Q: The target is a response regulator receiver protein: MAKILLVEDNEMNRDMLSRRLMRRGYEVSIAIDGESGLALVGTEKPDLILMDMSLPILDGWEVTRRLKANPLTQRIPVIALTAHAMSSDRDKAMEAGCDDYDTKPVELPRLLEKIEALLTMSASPSGEV

The starting minibinder is: QSIYDLAKEYYEKIPKTRKGKIVWAKSFLRDLKELRKKGEVDEELFKDYKHVGQKFLNKLENQ

This is the structural model for those sequences.
């Protein structure tokens, strides 16, 4: 059972996405801001992170950069969730080191495909070479 | 018009005040129900958005 950390400050977005992911058999941990997200990565040790980029104070781009700069967490896949499908947000996600990107509101079938693809790559780290 | 399109419009403009959020939530739930009445919708997705929206509204009105 894969562990997903969802970092999202919007209660309705958190509730909507976590409910749908749990229904699909994922274990979901929730962080409501960037600082708690960073702390929870260490304690929950998720297999994948869903990162809302529009977080207050410490935004998702900066959280992702810190995760990817830390050897202990840099291998955990990060999917950026953005409010807008603008090319600048996609570029920012890639520059921050995100492993993939999707838009809110989440179209679950598409997101699940991305989650499973990244979980498969993480389960076989030498397979990417 | 899909539920995803409706949610996109609404979630971009969530008010910051409690009163604004109540008006927003009532409007979203109303439009969601109207969209379902007009035709084919993903029933699981409709139920999820309705549940989450109603829960949010209830929390705000009971504060």
């Amino acid at each position: 059972m894969a562990k997903i950390l969802l970092v999202e400050d919007n209660e309705m977005n958190r509730d909507m996405l976590s409910r749908r992911l749990m229904r699909r058999g994922y274990e979901v941990s929730i962080a409501i801001d960037g600082e708690s997200g960073l702390a929870l990565v260490g304690t929950e040790k998720p297999d994948l992170i869903l990162m809302d980029m529009s977080l207050p104070i410490l935004d998702g781009w900066e959280v992702t950069r810190r995760l990817k700069a830390n050897p202990l967490t840099q291998r955990i896949p990060v999917i950026a969730l953005t409010a807008h499908a603008m090319s600048s947000d996609r570029d920012k996600a890639m520059e921050a080191g995100c492993d993939d990107y999707d838009t809110k509101p989440v179209e679950l079938p598409r997101l699940l495909e991305k989650i499973e693809a990244l979980l498969t790559m993480s389960a076989s780290p030498s397979g990417e070479v | 018009q899909s539920i995803y399109d409706l949610a996109k419009e609404y979630y971009e403009k969530i008010p910051k005040t409690r009163k604004g959020k109540i008006v927003w939530a009532k409007s979203f739930l109303r439009d969601l129900k109207e969209l379902r009445k007009k035709g084919e919708v993903d029933e699981e997705l409709f139920k999820d958005y309705k549940h989450v929206g109603q829960k949010f509204l209830n929390k705000l009105e009971n504060q």

A: All structures and binding changes here are computed predictions, unconfirmed by measurement.

Q: The first variant makes Y11W, E44Q and G53Q. Binder Y11, in helix 1, rests against target M12 and N13. In helix 3, E44 forms a salt bridge with target R23, and G53 grazes target M12. Is this a stronger or weaker binder than the start?

A: Much stronger, by prediction, so it becomes the reference, the design that further substitutions build on. W11 keeps the tyrosine's contacts, reaches target M16 and makes a backbone hydrogen bond to target N10. Q44 loses the salt bridge, and Q53 still only grazes M12. Elsewhere, binder Y4 gains packing with target P105 and binder F56 with target E11, though binder K55 nears the like-charged target R19. The larger indole ring plausibly covers the methionines better, but no substitution is tested alone.

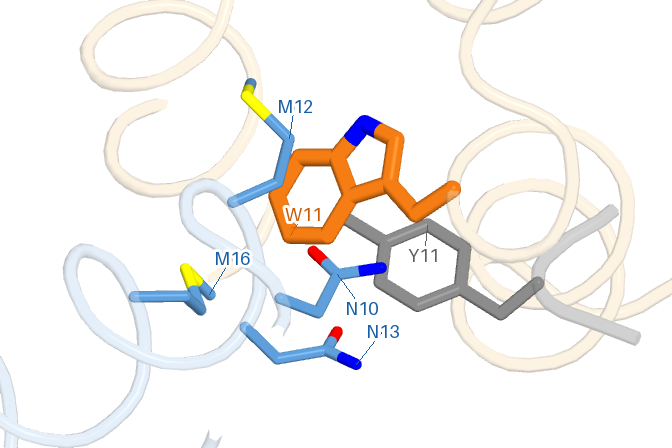
Y11W beside target N10, M12, N13 and M16, with the old side chain gray, the new one orange and the target's residues blue. Each close-up shows one of several predicted models, with close polar atoms joined by dashes; only those that persist from model to model count as bonds in the text.

Q: Binder Q44 brushes target R23, D48 forms a salt bridge with it, and both D48 and Y49 lie against target M16. Do Q44D, D48N and Y49W raise, lower or preserve binding?

A: They lower predicted binding sharply, leaving no reliable bound arrangement from which to read contacts. Neutralizing D48 beside an arginine could be costly, as could fitting a bulkier ring against M16.

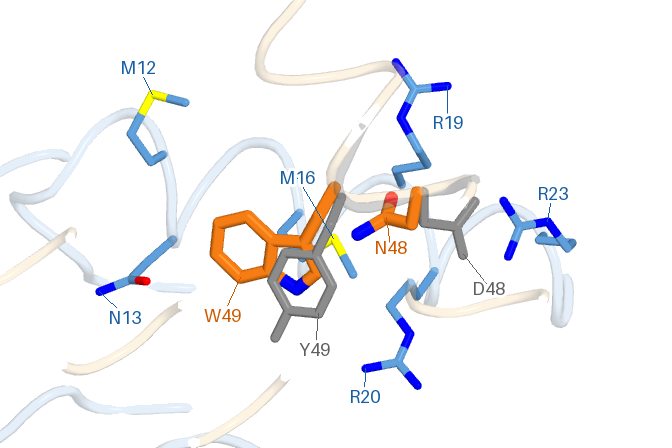
D48N and Y49W, overlaid on the reference pose, with target M12, N13, M16, R19, R20 and R23.

Q: Binder Y4 sits against target P105 and E107. Binder E12 and loop residue I14 skim target N10, and I14 also skims target M12. Does the Y4F, E12L, I14L variant bind more tightly than the reference?

A: No, modelled binding is far weaker, and the binder's placement is uncertain. The lost hydroxyl, the lost charge or the reshaped loop side chain might each contribute.

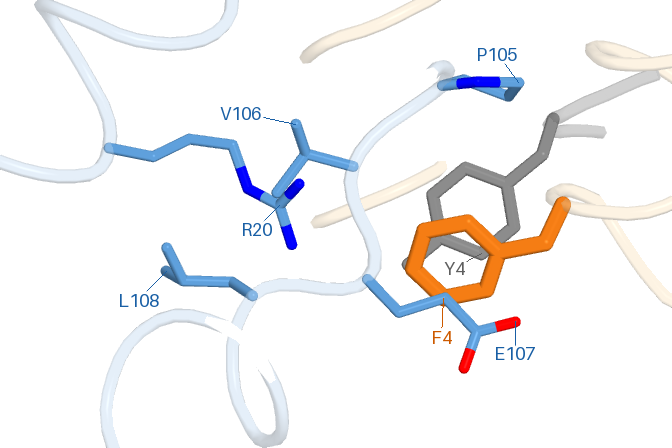
Y4F with target R20, P105, V106, E107 and L108.

Q: Q44P, Y49K and F56L all fall in helix 3, where Q44 lightly touches target R23, Y49 meets target M16, and F56 covers target E11 and M12. Stronger or weaker?

A: Far weaker in the prediction, with no dependable docking. Proline may distort the helix, while the other substitutions strip aromatic rings from the methionine patch.

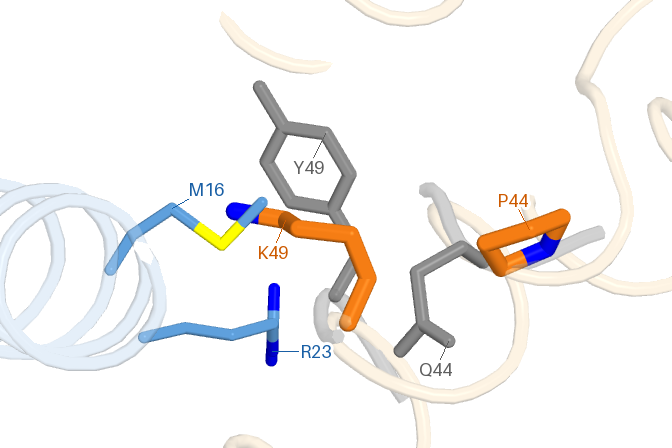
Y49K and Q44P, overlaid on the reference pose, with target M16 and R23.

Q: Binder V52 nestles among target M12, D15 and M16, while Y4 contacts target P105 and E107, and Y49 target M16. What do Y4F, Y49F and V52I do to binding?

A: They are predicted to lower it greatly, and no clear complex emerges. Although each substitution is conservative, the tyrosine hydroxyls may matter, or the valine's site may lack room for another carbon.

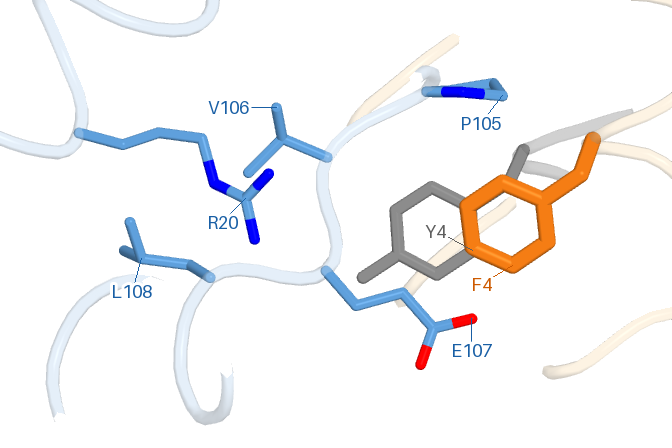
Y4F near target R20 and P105 through L108.

Q: Y4D and Y49F alter those same tyrosines, and K59P replaces a helix 3 lysine paired with target E11. Is binding tighter?

A: No, it is expected to be much weaker, and the pose is unresolved. Aspartate would put a negative charge near target E107, and proline would remove a salt bridge and could disrupt the helix.

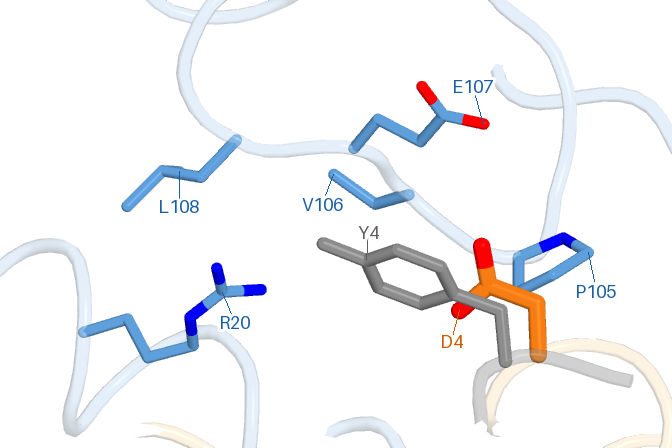
Y4D, overlaid on the reference pose, with target R20 and P105 through L108.

Q: Binder E12 grazes target N10, L45 in helix 3 grazes target M16 and R20, and F56 leans on target E11 and M12. Is the E12D, L45Y, F56L variant stronger or weaker?

A: Much weaker, as computed, without a trustworthy pose. F56L recurs in a large loss, which suggests that the ring matters, but a tyrosine at 45 could also crowd the interface.

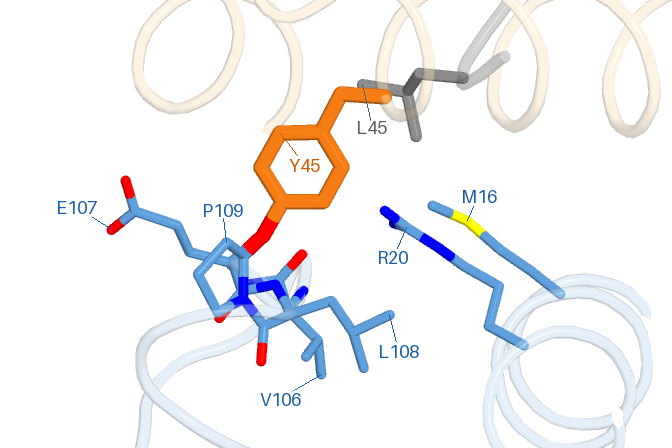
L45Y with target M16, R20 and V106 through P109.

Q: Binder I14 brushes target N10 and M12, D48 touches target M16 and pairs with R23, and K55 pairs with target D15 near R19. Do I14S, D48A and K55Q raise, lower or preserve binding?

A: They lower it steeply in the model, and the new contacts cannot be assigned. Any relief of repulsion from R19 is presumably outweighed by losing the salt bridges or the nonpolar loop side chain.

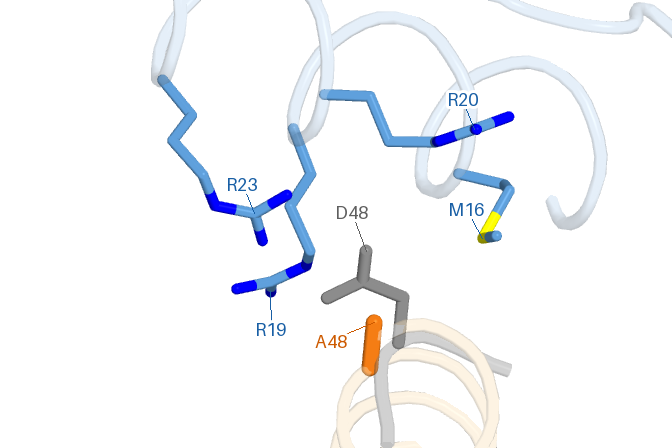
D48A, overlaid on the reference pose, with target M16, R19, R20 and R23.

Q: E40L changes a binder loop residue that has no lasting contact with the target. Does this variant bind more tightly?

A: Yes, it is predicted to, and it becomes the reference. L40 makes no stable target contact either, so contacts do not explain the gain. An effect on the binder's own loop is one possibility.

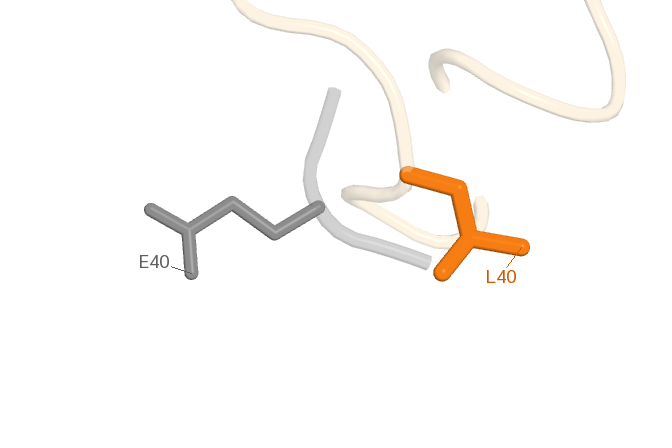
E40L, with no target residue close enough to be drawn.

Q: E12G, G20E and K47D fall in binder helices 1, 2 and 3, at positions that do not consistently touch the target in this reference. Stronger or weaker?

A: Neither: predicted binding is about on par, and the reference stays. The new residues also stay clear of the target, which may be why the combination is tolerated.

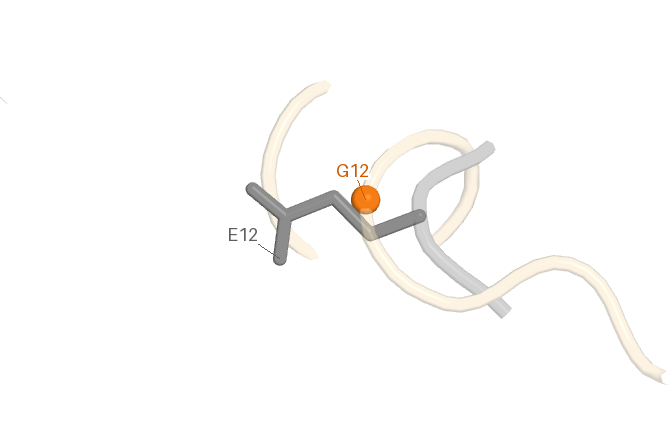
E12G, with no target residue near enough to show.

Q: Binder A7, in helix 1, skims target P105, and I14 skims target N10 and M12. D48 rests on target M16 and bridges to R20 and R23. How do A7L, I14L and D48G affect binding?

A: They lower computed binding greatly, with no settled placement. Like asparagine and alanine before it, glycine at 48 offers the arginines no negative charge, and it may loosen the helix too. The leucines could share the blame.

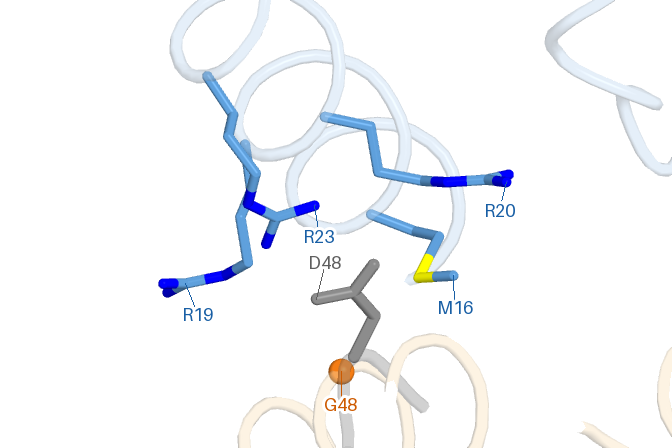
D48G, overlaid on the reference pose, with target M16, R19, R20 and R23.

Q: Binder A7 brushes target P105, while K8 lies against that proline and hydrogen-bonds to the backbone of target A83. H51, in helix 3, packs against and hydrogen-bonds to target R19. Do A7L, K8Q and H51Y give tighter binding?

A: No, the prediction is far weaker binding and an ill-defined complex. Either hydrogen bond could be lost, and leucine may be too large beside P105.

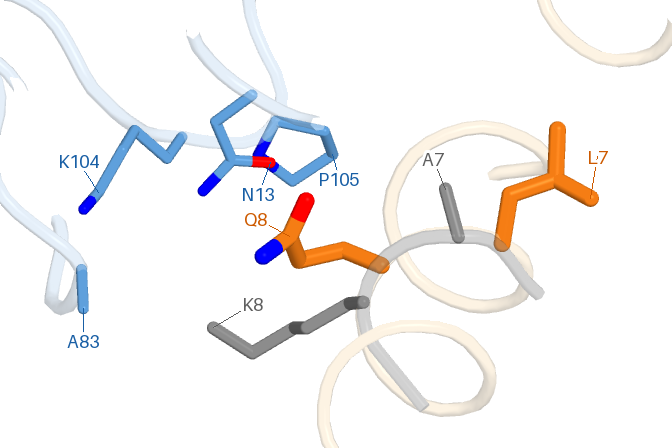
K8Q and A7L with target N13, A83, K104 and P105.

Q: Binder Y49 contacts target M16, V52 target M12, D15 and M16, and F56 target E11 and M12. Is the Y49H, V52S, F56M variant stronger or weaker?

A: Much weaker, as modelled, with no convincing bound position. More polar residues at 49 and 52 and a flexible chain at 56 probably make a poorer cover for the methionines.

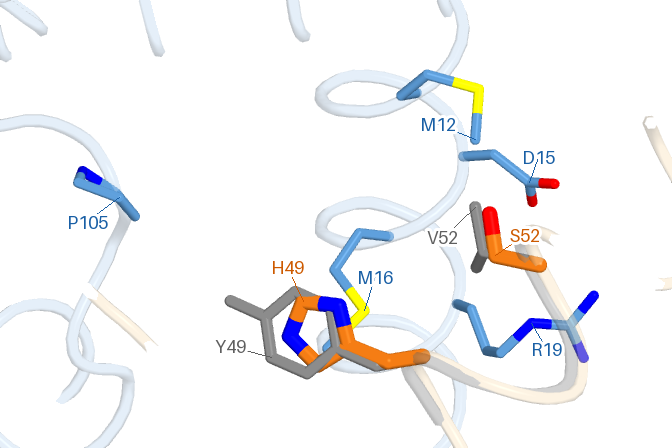
V52S and Y49H, overlaid on the reference pose, with target M12, D15, M16, R19 and P105.

Q: G20E and K47D return, now with D42E in a binder loop. None of the old residues has a persistent target contact. Is binding raised, lowered or preserved?

A: Raised, by prediction, and all three enter the reference. The new residues have no persistent target contact either, so the cause is unclear. The earlier tie included E12G instead of D42E, so either D42E helps or E12G masked a benefit from the shared pair.

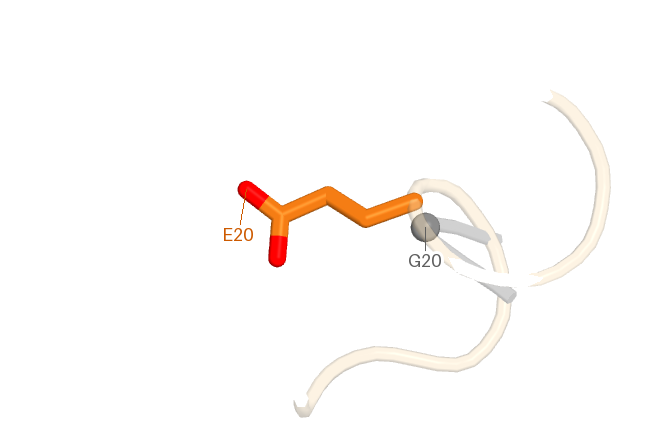
G20E, with no target residue within drawing distance.

Q: In this reference, binder I14 sits snugly against target M12. Does the I14N variant bind more tightly?

A: No, predicted binding is far weaker, with no reliable pose. Here a single substitution is responsible, probably because a polar amide cannot replace isoleucine's nonpolar packing. Variants containing serine or even leucine here also fared badly, so shape may matter too, though they carried other changes.

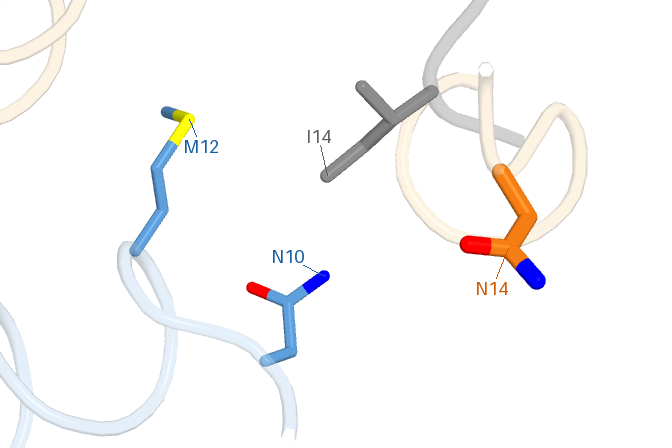
I14N with target N10 and M12.

Q: Binder Y4 lies against target P105 and E107, A7 grazes P105, and L45 grazes target M16 and R20. Is the Y4F, A7Q, L45Y variant stronger or weaker?

A: Far weaker in the prediction, and its contacts are uncertain. Larger residues at 7 and 45 may not fit. Every variant with Y4F loses heavily, but none isolates it.

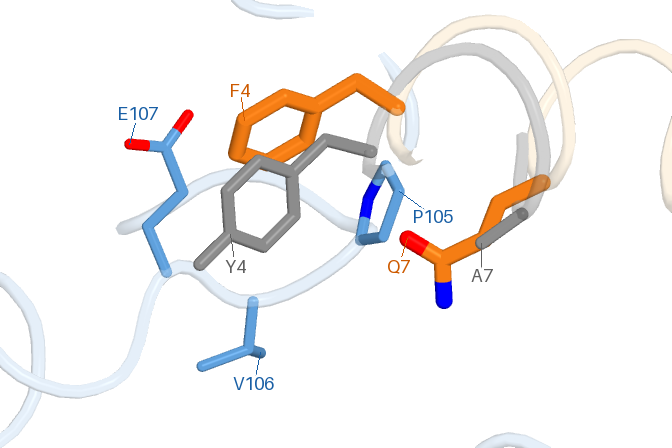
Y4F and A7Q, overlaid on the reference pose, with target P105, V106 and E107.

Q: Which design is best overall?

A: The one carrying Y11W, G20E, E40L, D42E, E44Q, K47D and G53Q, which has a confidently modelled interface and is predicted to bind far better than the start: QSIYDLAKEYWEKIPKTRKEKIVWAKSFLRDLKELRKKGLVEEQLFDDYKHVQQKFLNKLENQ

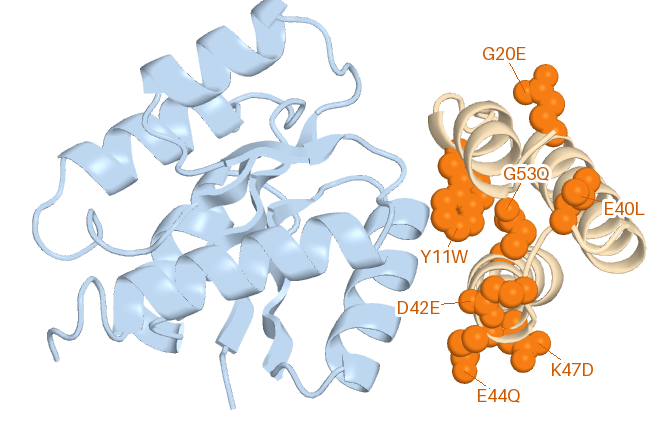
The final complex, with the target pale blue, the binder pale orange and side chains that differ from the start as orange spheres.

Q: What does this target want from a binder?

A: The predictions favor a largely nonpolar, aromatic cover for target M12 and M16, supplied by binder W11, I14, W24, Y49, V52 and F56. Around it they favor complementary polar groups: acidic D48 for target R19, R20 and R23, hydrogen-bonding H51 for target R19, and basic K55 and K59 for target D15 and E11. Binder Y4 and K8 hold the target loop around P105, with K8 also reaching the backbone of target A83.

They disfavor a polar residue at binder position 14, the clearest single lesson. Combined substitutions also argue against removing the charge at 48, altering the rings at 4, 49 and 56, enlarging 7 or 45, and putting proline in helix 3. Positions off the interface, such as 40, can still improve predicted binding.